Researcher: An aspartate on a helix, next to a strand open to pairing, marks this site on a DUF503 domain-containing protein from an Acidimicrobiia bacterium.

The target is: MDARALEVGLRLSNVHSLKAKRSVVRHVITDLHKAFPHIGIAEVDHQDQWQRATLGLALVAQRPGMLDRVTQEITRFLDRRPDVELLSIAAAYLDPEA

The starting minibinder is: SEFEITITVKPSARNRDSRVFIWVTNEDTKNFKLHVVPIKKGEKRRVIRVPVPKGRYYVEAEGDVDIRVRLQ

Predicted starting complex, target first:
Amino acid sequence: MDARALEVGLRLSNVHSLKAKRSVVRHVITDLHKAFPHIGIAEVDHQDQWQRATLGLALVAQRPGMLDRVTQEITRFLDRRPDVELLSIAAAYLDPEA
Amino acid sequence: SEFEITITVKPSARNRDSRVFIWVTNEDTKNFKLHVVPIKKGEKRRVIRVPVPKGRYYVEAEGDVDIRVRLQ
Repeated sequence: MDARALEVGLRLSNVHSLKAKRSVVRHVITDLHKAFPHIGIAEVDHQDQWQRATLGLALVAQRPGMLDRVTQEITRFLDRRPDVELLSIAAAYLDPEA
Repeated sequence: SEFEITITVKPSARNRDSRVFIWVTNEDTKNFKLHVVPIKKGEKRRVIRVPVPKGRYYVEAEGDVDIRVRLQ
């Protein structure tokens, strides 16, 4: 079993309140769940900043190649959205001992 | 440690806005950082800096660019 944690940095250029930020982030999370129904997703940082959001994603697969494919698909999915700007992804592999 | 990555935009790609994906991967753990670099029309060169923990890394670029990497 292979697992990967992603920390995704986003910028929200047209957001001018925390209420507007929460709406945009909720829609991004909802769309991610629809497109990738088996990943874990949470907002994990920047609660006091309107123009930034950090998402934590958790991926599990039987093979490392599947993790790379899903990561690439998530990257493209976020990069194509007009409502957020993808800034960065930091990834850590989890390889539990048998 | 910190990588200084010089991105040189290929001439054929300077006629439009684009984005370059820079992957910095630890060779031992396979942990990585992706930086998405917006490139404006007409831009020829960009320098980014990527702080990383100690380790052995390789750097890859996705986009119509060449890269040069220095460890600081």

How do they meet?

Modeller: Every structure and every verdict on binding here comes from computation, not measurement. The binder's third strand pairs backbone to backbone with the target: F32 with target A91, L34 with I89, and V36 with L87. On the target's helix, binder R19 forms a salt bridge with that aspartate, D79, binder F21 rests against T75 and D79, and binder E62 pairs with R76.

Researcher: What does N31Q/F32W/K33E do to the third strand?

Modeller: The modelled interface deteriorates sharply. Binder N31 originally hydrogen-bonds to the backbone of target Y93, while F32 fits against target R4, T71 and A91. Tryptophan may be too bulky there, but this candidate has no reliable pose, and the swaps cannot be separated.

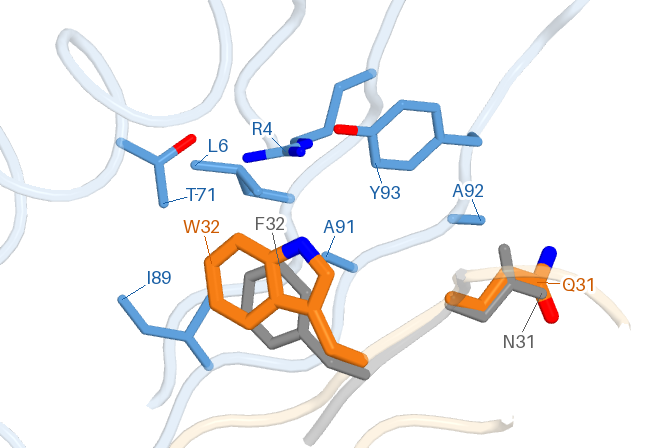
F32W and N31Q are overlaid on the earlier pose near target R4, T71 and Y93, with old side chains gray, new ones orange and target residues blue. Only one of the repeated predictions is pictured each time, with dashes for its possible hydrogen bonds; the text follows the consensus of the predictions, so the two can differ.

Researcher: And K30G/L34M, on the same strand?

Modeller: It is predicted to bind worse. M34 keeps leucine's contacts with target I89, and G30 grazes target Y93, but binder F21 loses its packing against the helix at T75. Either swap could be responsible.

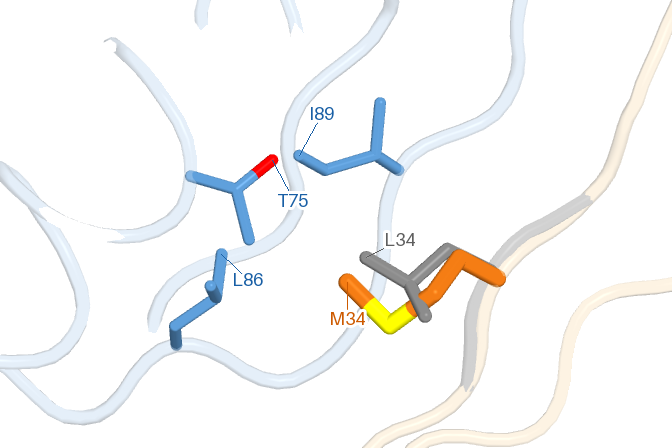
L34M is shown with target T75, L86 and I89.

Researcher: How does W23Y/N26R/K33L fare?

Modeller: It is computed to be unfavorable. In the starting design, second-strand W23 only brushes target T75, N26 has no steady partner, and K33 skims target I89 and A90. Such light contacts do not explain why the pose becomes uncertain.

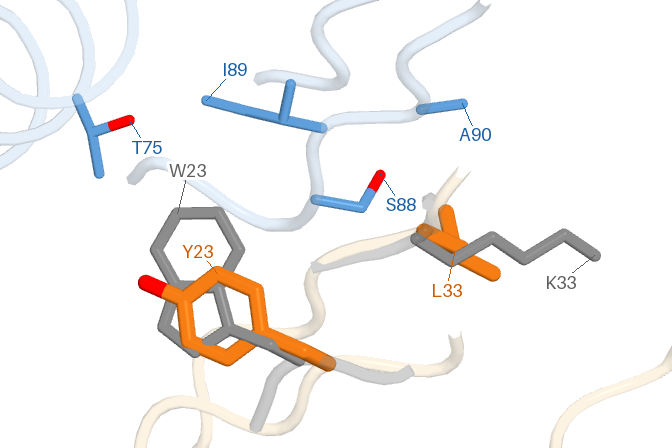
K33L and W23Y appear near target T75, I89 and A90.

Researcher: What about E62T, on the fifth strand?

Modeller: The modelled interface deteriorates. Short, neutral threonine gives up the salt bridge to target R76. Binder K33 gains packing on target A90, apparently too little to compensate.

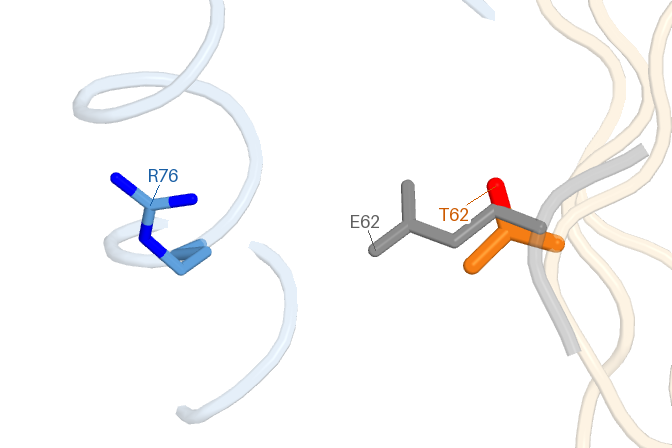
E62T is shown with target R76.

Researcher: And K30G by itself?

Modeller: This candidate is predicted to bind worse, and its placement is unreliable. K30 has no steady target contact to lose, so flexible glycine may instead loosen the pairing strand. That could also account for the K30G/L34M result.

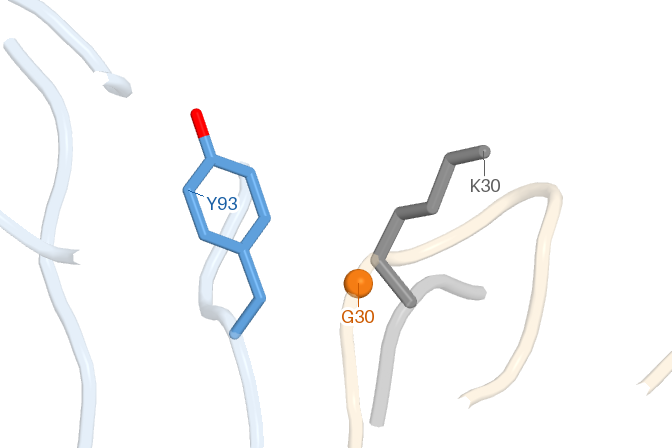
K30G appears near target Y93.

Researcher: What happens with V36E/E62A?

Modeller: The pair is computed to be strongly unfavorable, with no dependable pose. Binder V36 had packed on target L86 and L87, and a glutamate there may be repelled by nearby target D79. Alanine also cannot keep the salt bridge to target R76.

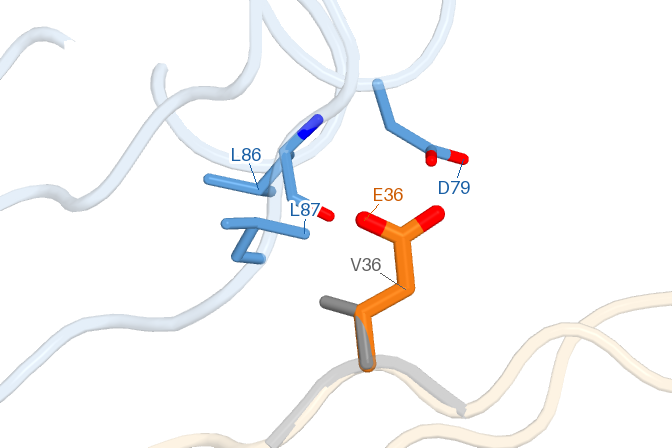
V36E is overlaid on the earlier pose beside target D79, L86 and L87.

Researcher: How about F21R/L34V/E62A?

Modeller: Predicted binding is far worse, and no clear pose emerges. The swaps remove the aromatic ring against the target's helix, shorten the side chain on target I89, and drop the charge facing target R76. Any of these could contribute.

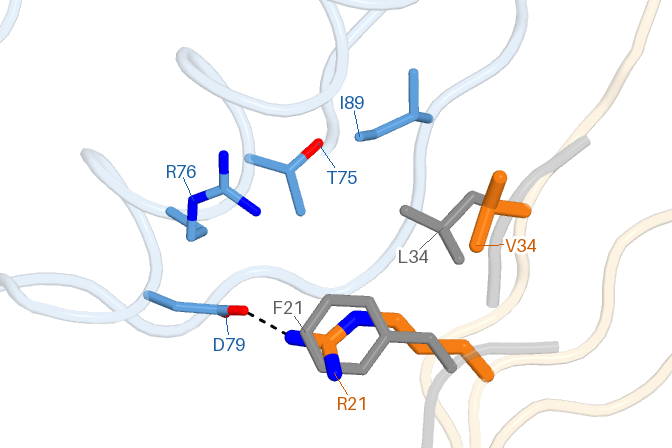
L34V and F21R are shown with target T75, R76, D79 and I89.

Researcher: What comes of K30V/H35F?

Modeller: The modelled interface deteriorates greatly. Both swaps add hydrophobic side chains to the third strand, where K30 had no steady partner and H35 only grazed target L87. The contacts offer no explanation for the loss of a reliable pose.

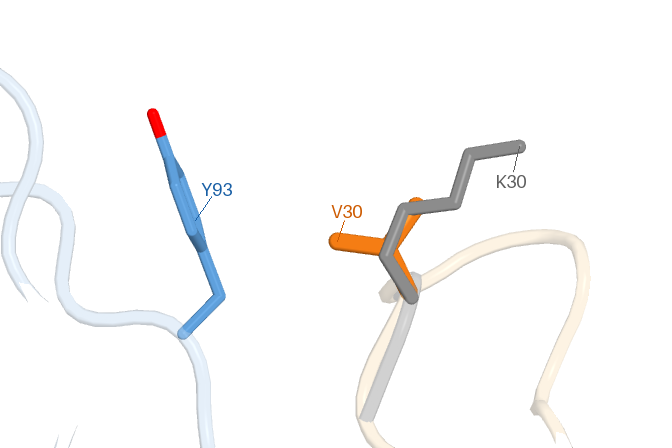
K30V appears near target Y93.

Researcher: And K30L/K33R/L34V?

Modeller: It is predicted to bind much worse, without a settled pose. Valine may reach target I89 less well than leucine does, though it never appears alone. Every candidate replacing binder K30 has also lost ground, hinting at a role beyond direct contact.

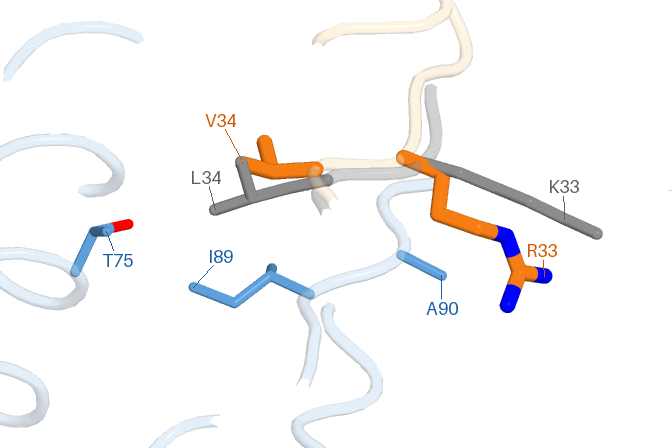
L34V and K33R are shown with target T75, I89 and A90.

Researcher: What does N31P/F32L do?

Modeller: It is computed to be highly unfavorable, leaving the placement uncertain. Proline cannot donate N31's hydrogen bond to target Y93 and may distort the strand. Leucine, meanwhile, lacks the flat ring that lay against target R4, T71 and A91.

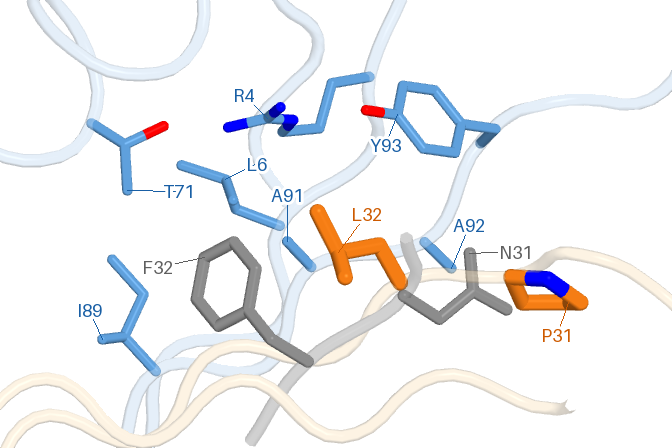
F32L and N31P appear with target R4, T71, A91, A92 and Y93.

Researcher: How does W23R/L34M/H35E fare?

Modeller: The modelled interface improves, making this the best design so far. M34 preserves the backbone bond and packing with target I89, and E35 brushes target S88 as well as L87. R23 trades a light touch on target T75 for a place near target R4, where like charges should repel. These contacts do not explain the gain, and no single swap earns the credit.

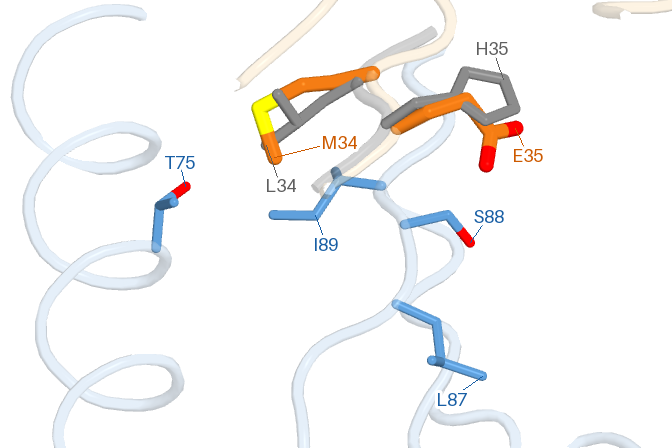
L34M and H35E are shown with target T75, L87, S88 and I89.

Researcher: With those carried forward, what about R19S/N31M/V36W?

Modeller: That candidate is predicted to bind far worse and has no trustworthy pose. Serine cannot form R19's salt bridge with target D79, and methionine lacks N31's polar amide near target Y93. Tryptophan may also crowd target L86 and L87, where valine fitted.

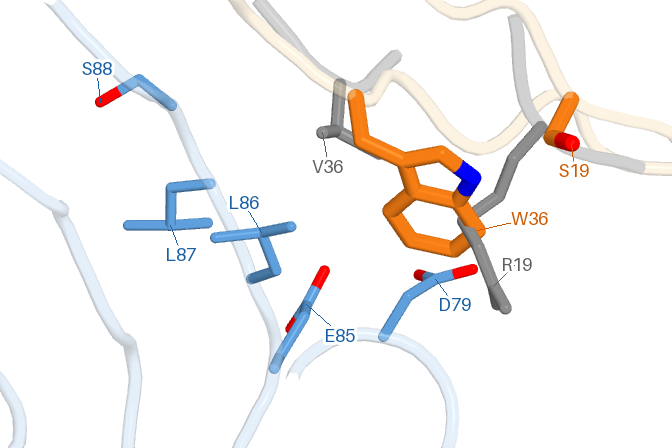
V36W and R19S are overlaid on the earlier pose near target D79, E85, L86 and L87.

Researcher: And R23M/N31D?

Modeller: The modelled interface deteriorates markedly. Yet M23 removes the like charge near target R4, and D31 keeps the packing on target A92 and the hydrogen bond to Y93. The contacts leave this result unexplained.

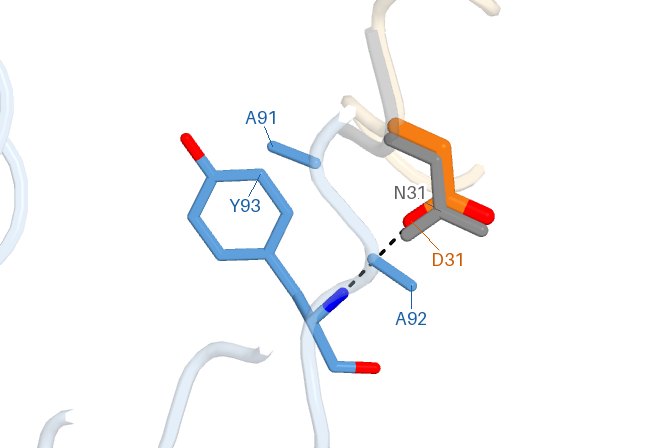
N31D appears beside target A91, A92 and Y93.

Researcher: What happens with F32M/M34R?

Modeller: These swaps are computed to be very unfavorable, and the pose becomes doubtful. Both positions had paired with and packed against the target's strand, at A91 and I89. Losing the ring, or putting a charge against that nonpolar surface, may disrupt the pairing.

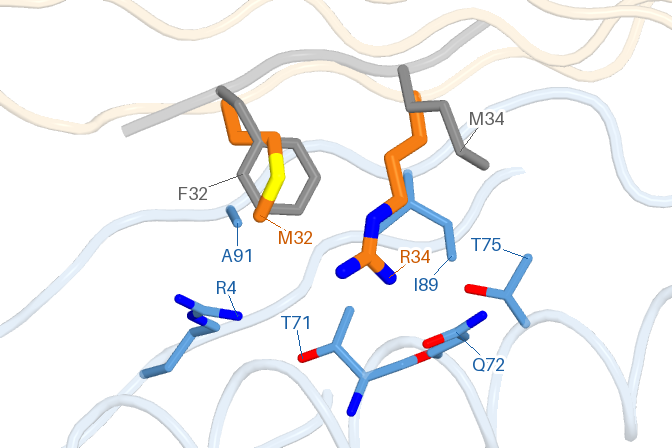
F32M and M34R are overlaid on the earlier pose near target T71, T75, I89 and A91.

Researcher: How about R19E/T29I?

Modeller: Predicted binding is much worse, with no convincing pose. Binder T29, in a loop, only skimmed target Y93. The likelier cause is the charge reversal, which replaces the salt bridge to target D79 with acid facing acid.

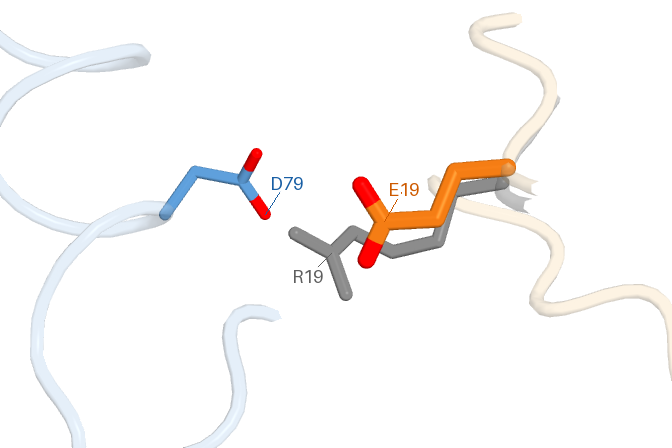
R19E is overlaid on the earlier pose beside target D79.

Researcher: What comes of R23E/P38L?

Modeller: It is predicted to bind worse. Glutamate might be expected to attract target R4, but E23 finds no steady partner, and L38 loses proline's faint contact with target E85. Neither candidate that removes R23 benefits, although each carries another swap.

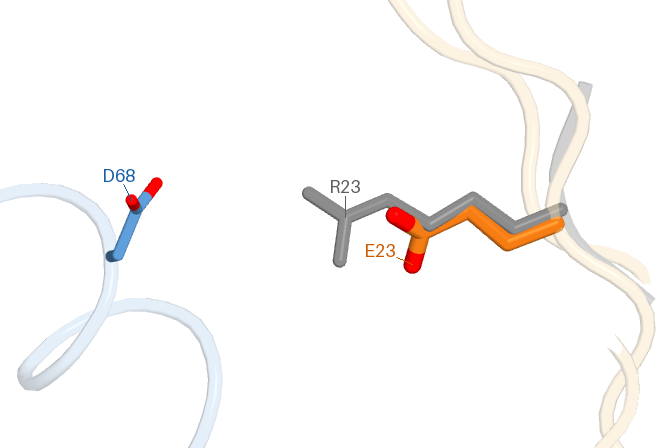
R23E is shown with target D68.

Researcher: And I5V/K33Q?

Modeller: The pair is computed to be favorable and joins the best design so far. Position 5, on the first strand, has no steady target contact before or after. Q33 brushes target S88 in addition to I89 and A90. Binder R19 gains a hydrogen bond to the backbone of target D79, and F32 gains packing on target I89, suggesting a subtle reseating that either swap could cause.

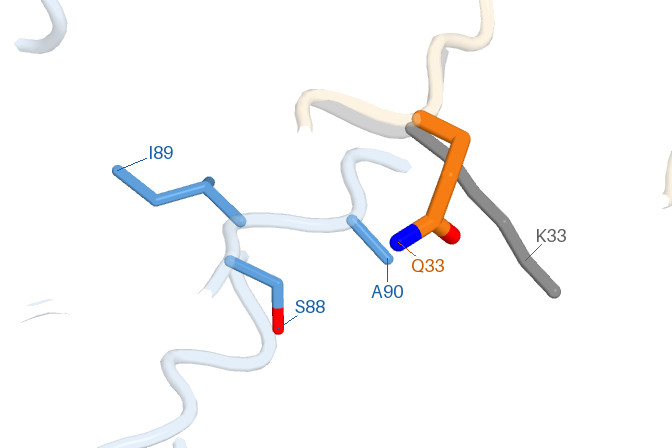
K33Q appears beside target S88, I89 and A90.

Researcher: What does V36R do on top of that?

Modeller: The modelled interface improves, and the swap is kept. Arginine retains valine's packing on target L86 and L87 and its backbone bond, while adding salt bridges to target D79 and E85. Its long stem seems to serve the nonpolar patch while its tip reaches the acids. Binder F21 gains packing on target L86, and M34 on target T75, although the contacts just gained by R19 and F32 disappear.

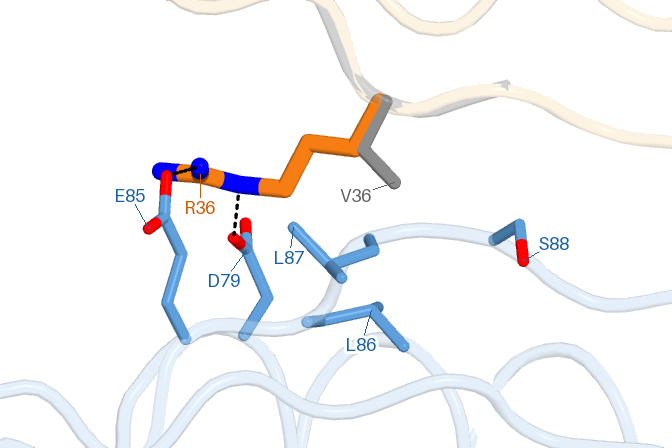
V36R is shown with target D79, E85, L86 and L87.

Researcher: Which design is best overall?

Modeller: The one carrying I5V/W23R/K33Q/L34M/H35E/V36R. It has a confidently modelled interface and is predicted to bind far better than the start.

Its sequence is: SEFEVTITVKPSARNRDSRVFIRVTNEDTKNFQMERVPIKKGEKRRVIRVPVPKGRYYVEAEGDVDIRVRLQ

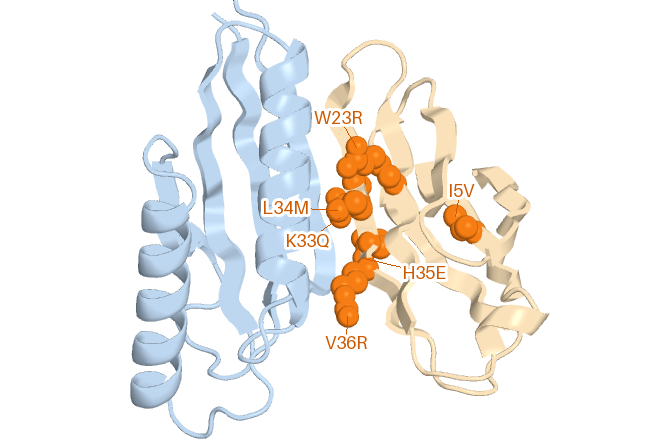
The final complex shows the target in pale blue and the binder in pale orange, with side chains that differ from the start as orange spheres.

Researcher: So what does this target want from a binder?

Modeller: The predictions favor a strand whose positions 32, 34 and 36 pair with target A91, I89 and L87. Along it, they favor asparagine at 31 near target Y93, phenylalanine at 32, and methionine or leucine at 34. Arginine at 36 is the only gain traced to a single swap. Facing the helix, they favor binder R19 for target D79, the ring of F21 for packing, and E62, which starts out paired with target R76.

They argue against acids at binder positions 19 and 36, glycine or proline early in the pairing strand, tryptophan at 32 or 36, and valine or arginine at 34. Most of those warnings come from combined swaps, so they remain inferences.